Side-chain changes in a minibinder against PurS

A proline at the start of a helix sits in the middle of this site on bacterial PurS, a subunit of phosphoribosylformylglycinamidine synthase. Nearby loops offered a 69-residue minibinder nonpolar side chains and exposed backbone. All structures and effects on binding described here were computed, not measured.

Target sequence: MARVAVDVMLKPEILDPQGQAILGAIKRLGHTGVRSVRQGKHFELDVDGTLDDATLAMIEELAATLLSNPVIEDFVVRRSE

Starting binder: GYTMEEIVEIVKEYAKDEDIYDYEQYSEKSYYFKVPNKGETEEEAGSKYYLVVVKKDGKIHIFPMEVSI

Predicted structure:
């Protein structure tokens, strides 16, 4: 059994309206030390067998096509420990 | 490429029944168009956007986005 994490974030050139709203809420709570907020998605995949090249390629495809939108998002696939 | 005026017209056609009350260019190829949700005024709005991304090949992508907390 292998565990793989996939982190998905908006590309830096894409404004994150959700992050802006959270930053505003932080300021309304009286906290002034937070300069920015960006929200992302985190996925944990439990994969049967060993983490070979074919399995990693399949996970990369899922990240690129299902878990993220490649027009506006970047993703990182890593072994979760 | 597209001028800002051309992008505005494309988004207005896409958004037909929605009043775009503000827009800005965030980066070289990305634009945000602010729209009120149904029943909101401009002063109350801030929860709905259209993100426009212009790719290098000239293709335009329009994404409706909503904010939730």
């Amino acid at each position: 059994m292998a565990r793989v994490a996939v982190d998905v974030m908006l590309k830096p050139e894409i404004l994150d309206p959700q992050g802006q709203a959270i930053l505003g809420a932080i300021k309304r709570l009286g906290h002034t030390g937070v300069r920015s907020v960006r929200q992302g998605k985190h996925f944990e995949l439990d994969v049967d067998g060993t983490l070979d090249d074919a399995t990693l390629a399949m996970i990369e495809e899922l990240a690129a096509t299902l878990l993220s939108n490649p027009v506006i998002e970047d993703f990182v696939v890593r072994r979760s420990e | 490429g597209y001028t800002m005026e051309e992008i505005v017209e494309i988004v207005k056609e896409y958004a037909k029944d929605e009043d775009i009350y503000d827009y800005e260019q965030y980066s070289e190829k990305s634009y945000y168009f602010k729209v009120p949700n149904k029943g909101e005024t401009e002063e109350e709005a801030g929860s709905k956007y259209y993100l426009v991304v212009v790719k290098k090949d000239g293709k335009i992508h329009i994404f409706p986005m909503e904010v939730s907390i």

Initially, binder Tyr26, Ser27, Ser30 and Tyr32 met the target loop from Glu13 to Leu15. The binder's third and fourth strands covered the target's proline, Pro17, plus Val71 and Ile72, while its tail reached target Gln18 and Ala21. Each mutant was made from the best binder so far, the baseline.

The first mutant changed Lys29 to Asn, Pro36 to Lys, Tyr49 to Lys and Ser68 to His. The model suggested unchanged affinity, so the baseline stayed. Lys49 only grazed target Pro17, where the tyrosine had rested, and positions 29 and 36 lay outside the interface. His68 kept the hydrogen bond to target Gln18, which used the binder's backbone.

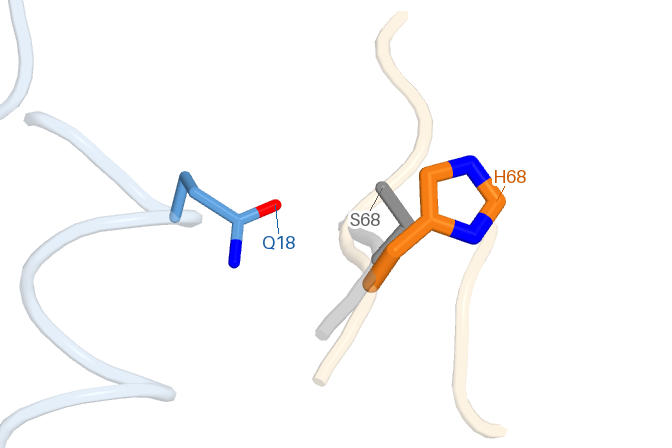
Ser68 to His beside target Gln18, with the old side chain gray, the new one orange and the target blue. Each close-up shows one of several predicted models, with close polar atoms joined by dashes; the discussion ignores those that don't recur across predictions.

The Val52 to Leu and Lys56 to Tyr mutant was predicted to engage the target more strongly, and became the baseline. Previously uninvolved, these positions now met target Ile14 and Val71, respectively. Binder Tyr50 and Val54 also gained contacts while Tyr49 and Leu51 lost theirs, suggesting that the third strand had resettled to present different nonpolar side chains.

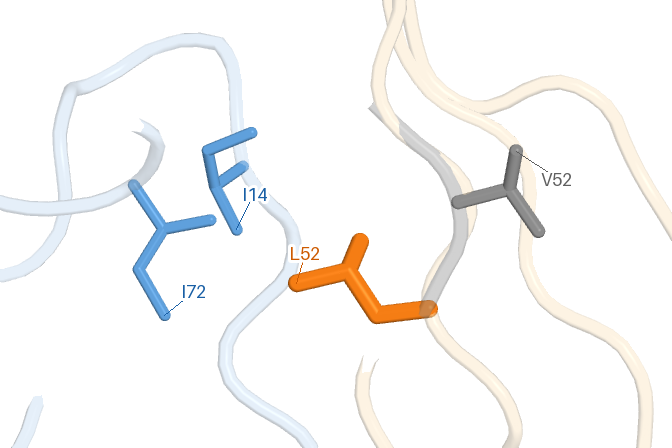
Val52 to Leu near target Ile14 and Ile72, with the old binder laid onto the new pose.

Computationally, the binder carrying Tyr26 to Glu, Ala45 to Glu, Tyr56 to Ile and Met65 to Phe bound far less favorably than the baseline. It could not be placed reliably. Replacing the ring that lay along target Glu13, Ile14 and Leu15 with an acid was a plausible cause, though positions touching target Val71 and Pro17 changed too.

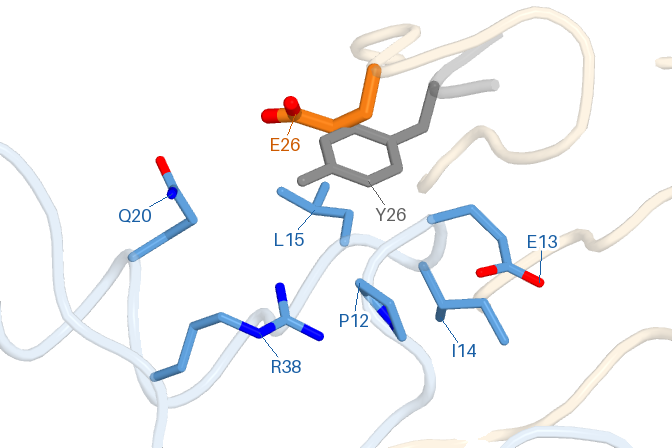
Tyr26 to Glu with target Pro12 through Leu15, Gln20 and Arg38.

Changing Tyr32 to Trp alone left modelled affinity far higher, and was carried forward. Both rings leaned on target Leu15, which binder Tyr50 now reached as well, while binder Leu52 left target Ile14. The broader indole may have covered the target leucine more fully.

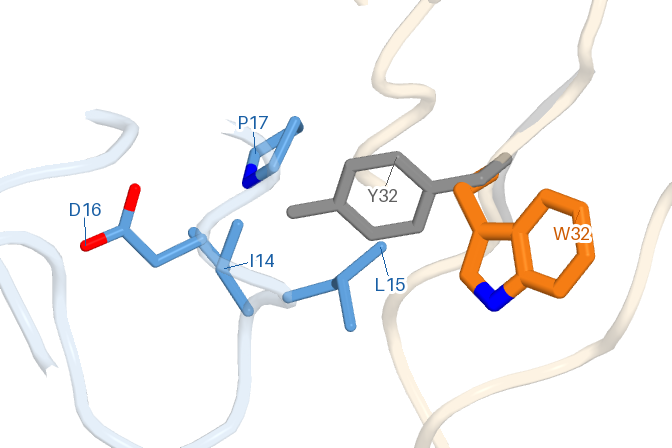
Tyr32 to Trp with target Ile14, Leu15, Asp16 and Pro17.

The Tyr26 to Glu and Tyr50 to Phe mutant engaged the target far less strongly in the prediction, with no dependable binding arrangement. Phenylalanine retained the ring that had covered target Leu15 and Pro17, so the likelier culprit was glutamate, which removed an aromatic surface and put negative charge near target Glu13.

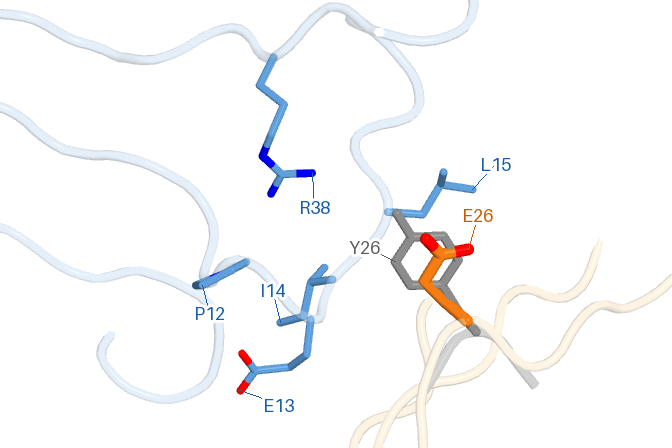
Tyr26 to Glu with target Pro12 through Leu15 and Arg38.

With Tyr56 to His and Phe63 to Leu, computed binding compared unfavorably with the baseline. His56 still met target Val71, but Leu63 only brushed target Asn69, Val71 and Ile72, and binder Ser30 lost target Ile14. Leucine probably could not fill the space the flat phenyl ring had occupied.

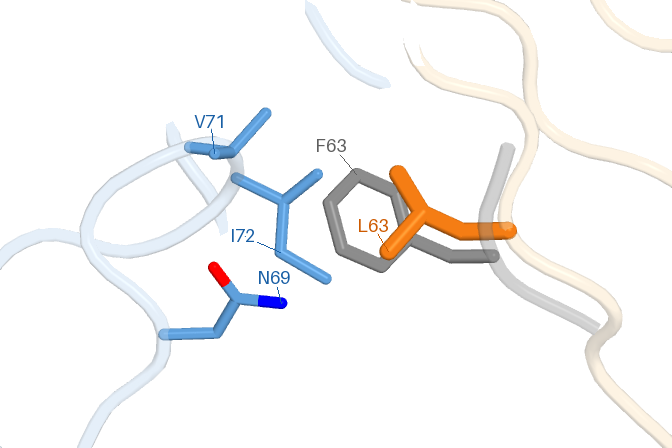
Phe63 to Leu with target Asn69, Val71 and Ile72.

The model suggested that Lys34 to Arg, Glu44 to Asp, Met65 to Lys and Ser68 to His together raised affinity, and all were kept. The contacts did not explain why. Positions 34 and 44 stayed off the target, His68 retained the backbone bond to target Gln18, and Lys65 touched target Pro17 less than methionine had.

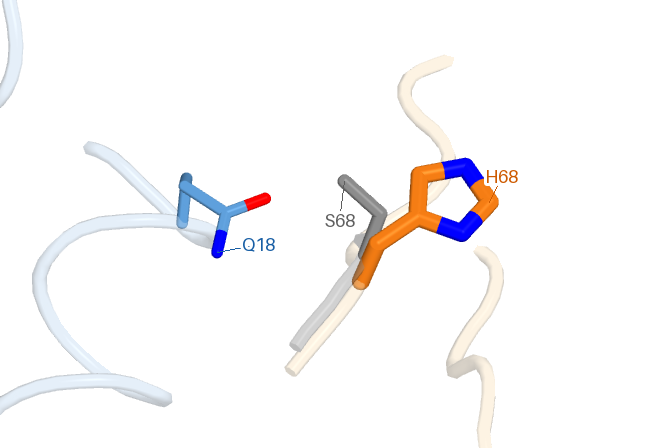
Ser68 to His beside target Gln18.

The Tyr26 to Leu, Ser30 to Ala and Tyr56 to Asn mutant was predicted to engage far more weakly, and its placement was uncertain. Alanine lacked the hydroxyl with which Ser30 could bond to the backbone of target Glu13, and rings disappeared from beside both target loops. Any of these losses could have mattered.

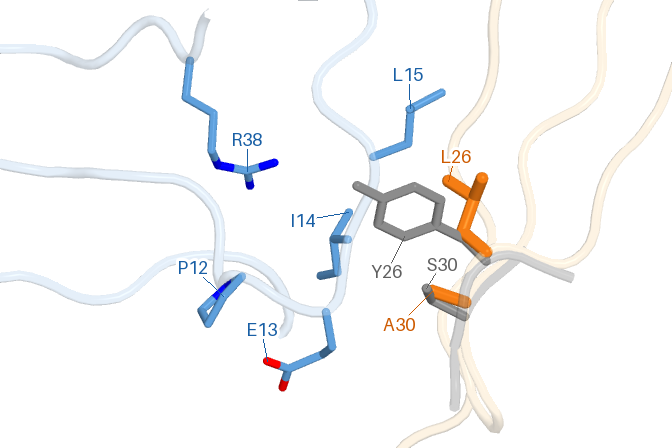
Tyr26 to Leu and Ser30 to Ala near target Pro12 through Leu15 and Arg38, with the mutant laid onto the earlier pose.

Computationally, the binder with His61 to Lys and Val67 to Ala bound less favorably. Lys61 still reached target Val71, and Ala67 target Pro17 and Gln18, though alanine offered less nonpolar surface. Binder Ser30 lost target Ile14 and binder Phe63 lost target Asn69, hinting at a looser fit overall.

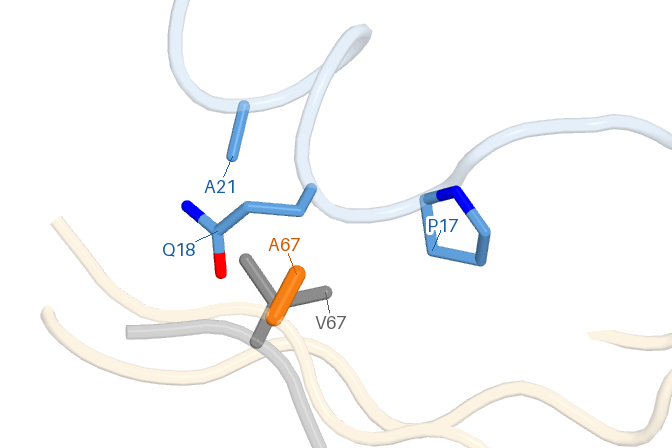
Val67 to Ala with target Pro17, Gln18 and Ala21.

Changing Ser47 to Gly left predicted affinity about where it was, and was not kept. Neither residue made lasting contact with the target from this loop, so any added flexibility apparently mattered little.

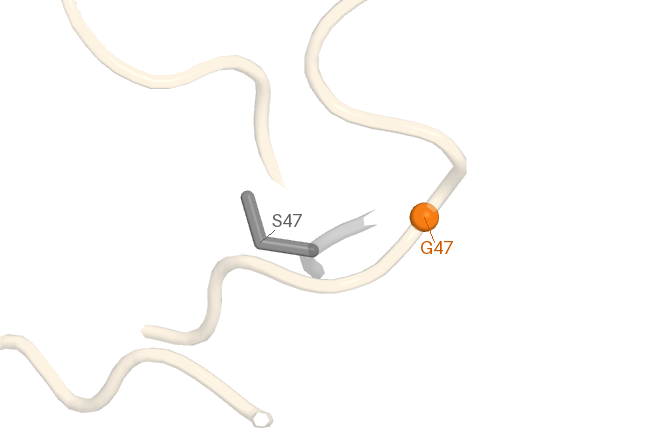
Ser47 to Gly, with the old binder laid onto the new pose and no target residue close enough to draw.

The Lys29 to Asn, Pro36 to Lys and Thr41 to Ser mutant engaged the target more strongly in the model and became the baseline. None of these positions held a target contact before or after, leaving the gain unexplained. Removing proline may have helped the second strand, although that change was also in the neutral first mutant.

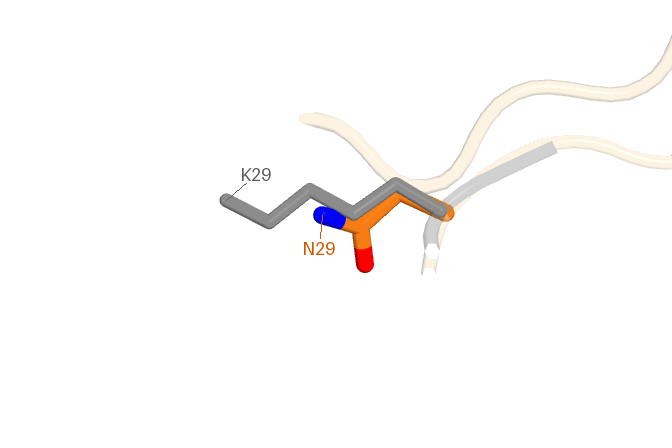
Lys29 to Asn, with no target residue close enough to draw.

With Ser27 to Phe, Phe63 to Tyr, His68 to Asp and Ile69 to Leu, computed binding was less favorable. The new residues at 63, 68 and 69 kept their predecessors' partners. Phe27 still touched target Glu13 but lost the hydrogen bond to its backbone, a plausible cost, and binder Ser30 slipped off target Ile14.

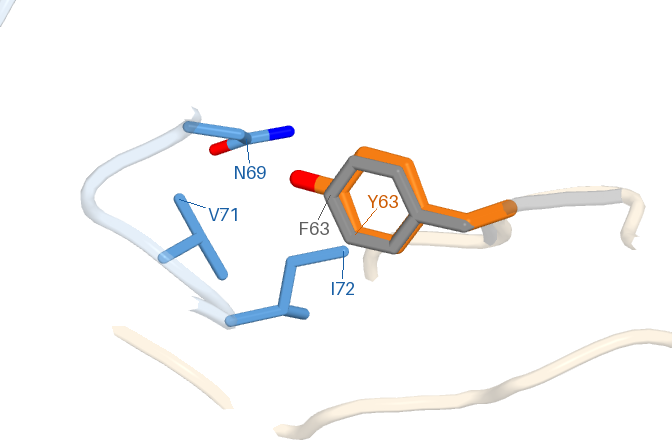
Phe63 to Tyr with target Asn69, Val71 and Ile72.

The model suggested that Tyr26 to Val, Glu66 to Gln and His68 to Asn left affinity far lower. Where tyrosine had spanned target Glu13 to Leu15, the short valine only skimmed Glu13. Binder Ser27 lost its hydrogen bond, and Ser30 its contact with target Ile14. Contacts at 66 and 68 were unchanged, pointing toward the missing ring.

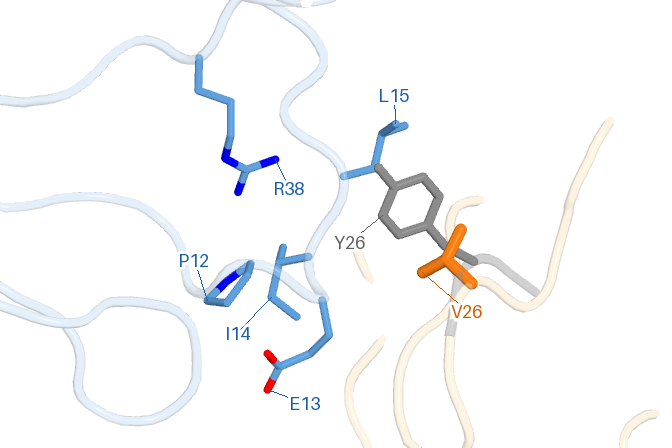
Tyr26 to Val with target Pro12 through Leu15 and Arg38.

The Tyr56 to Asn and Val67 to Ile mutant was predicted to engage far less strongly. Ile67 additionally reached target Ala21, but the small, polar Asn56 let go of target Val71. Binder Tyr50 lost target Leu15 and Pro17 while binder Tyr49 returned to the proline, suggesting that Tyr56 had helped hold the third strand in its newer arrangement.

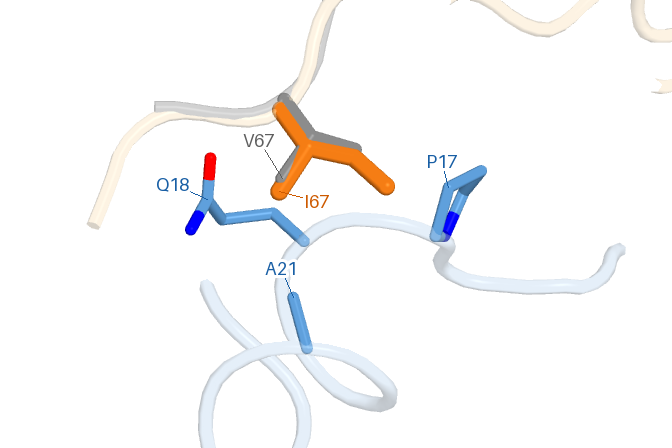
Val67 to Ile with target Pro17, Gln18 and Ala21.

Computationally, the binder carrying Tyr26 to Phe, His61 to Arg, His68 to Lys and Ile69 to Tyr bound far less favorably. Positions 26, 61 and 68 kept their partners, but Tyr69 met target Ala25 instead of Ala21 and Ile22. The binder shifted, and its Tyr49 replaced Tyr50 on target Leu15 and Pro17. Tyrosine may have been too bulky for isoleucine's place on the helix.

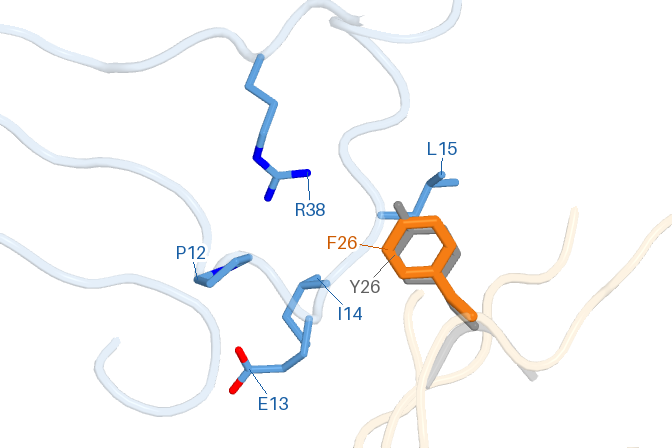
Tyr26 to Phe with target Pro12 through Leu15 and Arg38.

Reverting Trp32 to Tyr and Arg34 to Lys left modelled affinity about the same, and the baseline stood. Either ring rested on target Leu15, and position 34 stayed uninvolved. Tryptophan's large earlier advantage therefore seemed to depend on the surrounding sequence.

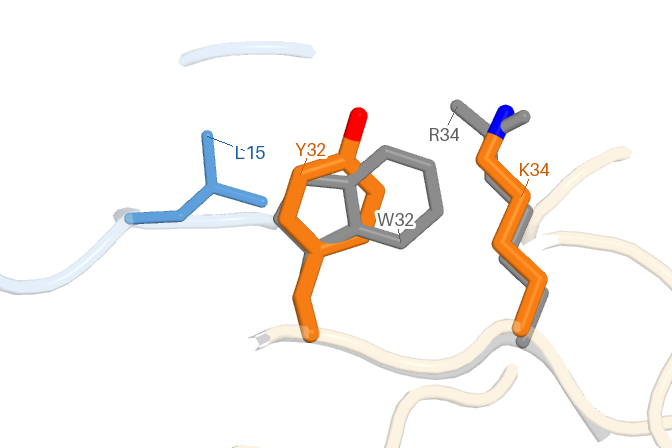
Trp32 to Tyr and Arg34 to Lys with target Leu15.

The Lys16 to Pro, Trp32 to Tyr, Pro64 to Glu and His68 to Ser mutant engaged far more weakly in the prediction. Positions 32 and 68 kept their contacts, yet the binder moved, pulling its Tyr50 off target Leu15 and Pro17 and its Ser30 off target Ile14. Although positions 16 and 64 lay outside the interface, adding and removing proline there may have altered the backbone.

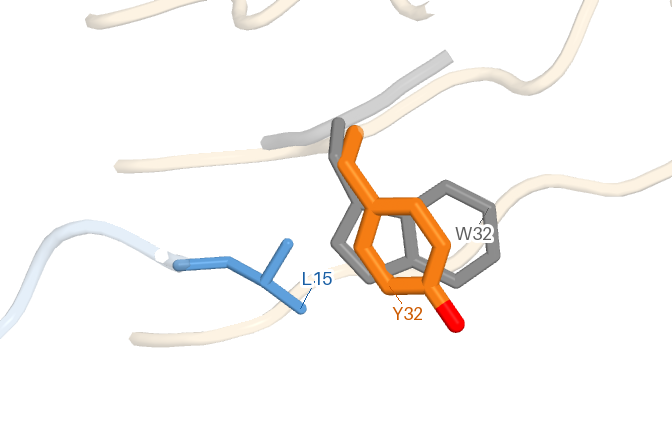
Trp32 to Tyr with target Leu15.

With Tyr50 to Leu, Leu52 to Tyr and Phe63 to Tyr, computed binding was far less favorable, and no trustworthy placement emerged. Tyr63 had preserved its contacts in an earlier mutant. The likelier problems were losing the ring over target Leu15 and Pro17, or crowding target Pro17 and Ile72, where binder Leu52 had by then settled.

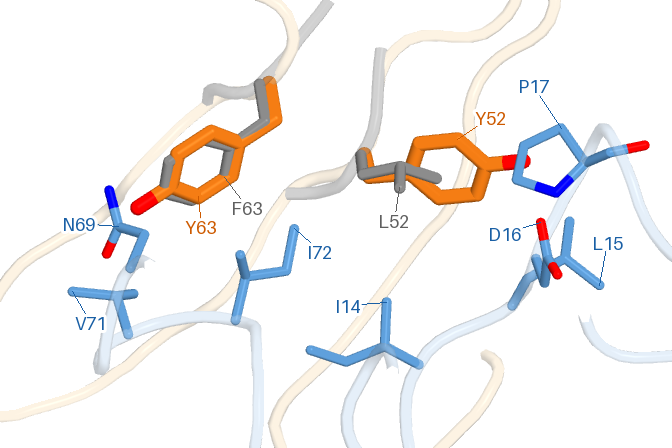
Leu52 to Tyr and Phe63 to Tyr near target Ile14 through Pro17, Asn69, Val71 and Ile72, with the mutant laid onto the earlier pose.

The best design, predicted to bind far better than the start and with a confidently modelled interface, carried Lys29 to Asn, Tyr32 to Trp, Lys34 to Arg, Pro36 to Lys, Thr41 to Ser, Glu44 to Asp, Val52 to Leu, Lys56 to Tyr, Met65 to Lys and Ser68 to His.

Final binder: GYTMEEIVEIVKEYAKDEDIYDYEQYSENSYWFRVKNKGESEEDAGSKYYLLVVKYDGKIHIFPKEVHI

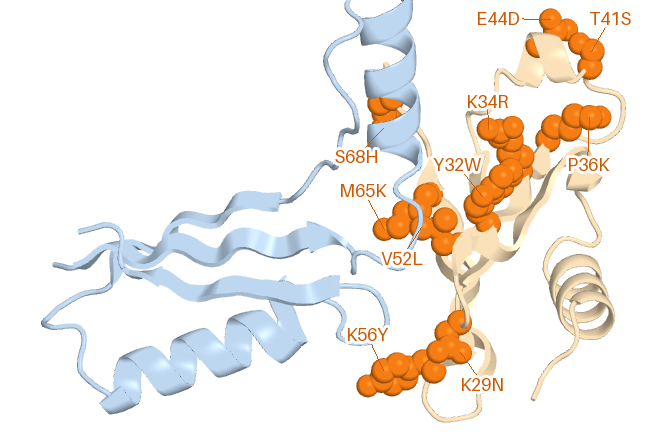
The final complex, with the target pale blue, the binder pale orange and side chains that differ from the start as orange spheres.

Along target Glu13 to Leu15, the predictions favored binder rings, tyrosine at 26 and tryptophan at 32 (tyrosine matched it in one setting), with serines at 27 and 30 bonding to the exposed backbone. Across target Ile14, Leu15, Pro17, Val71 and Ile72, they favored a largely nonpolar binder face of Tyr50, Leu52, Val54, Tyr56 and Phe63, edged by His61. Against the target helix they favored aliphatic binder Val67 and Ile69, while position 68 kept its backbone bond with every side chain tried.

The predictions argued against nonaromatic residues at binder position 26, asparagine at 56, leucine at 63, large rings at 52 or 69, and losing either serine hydroxyl. Each of those warnings was inferred from mutants carrying several changes.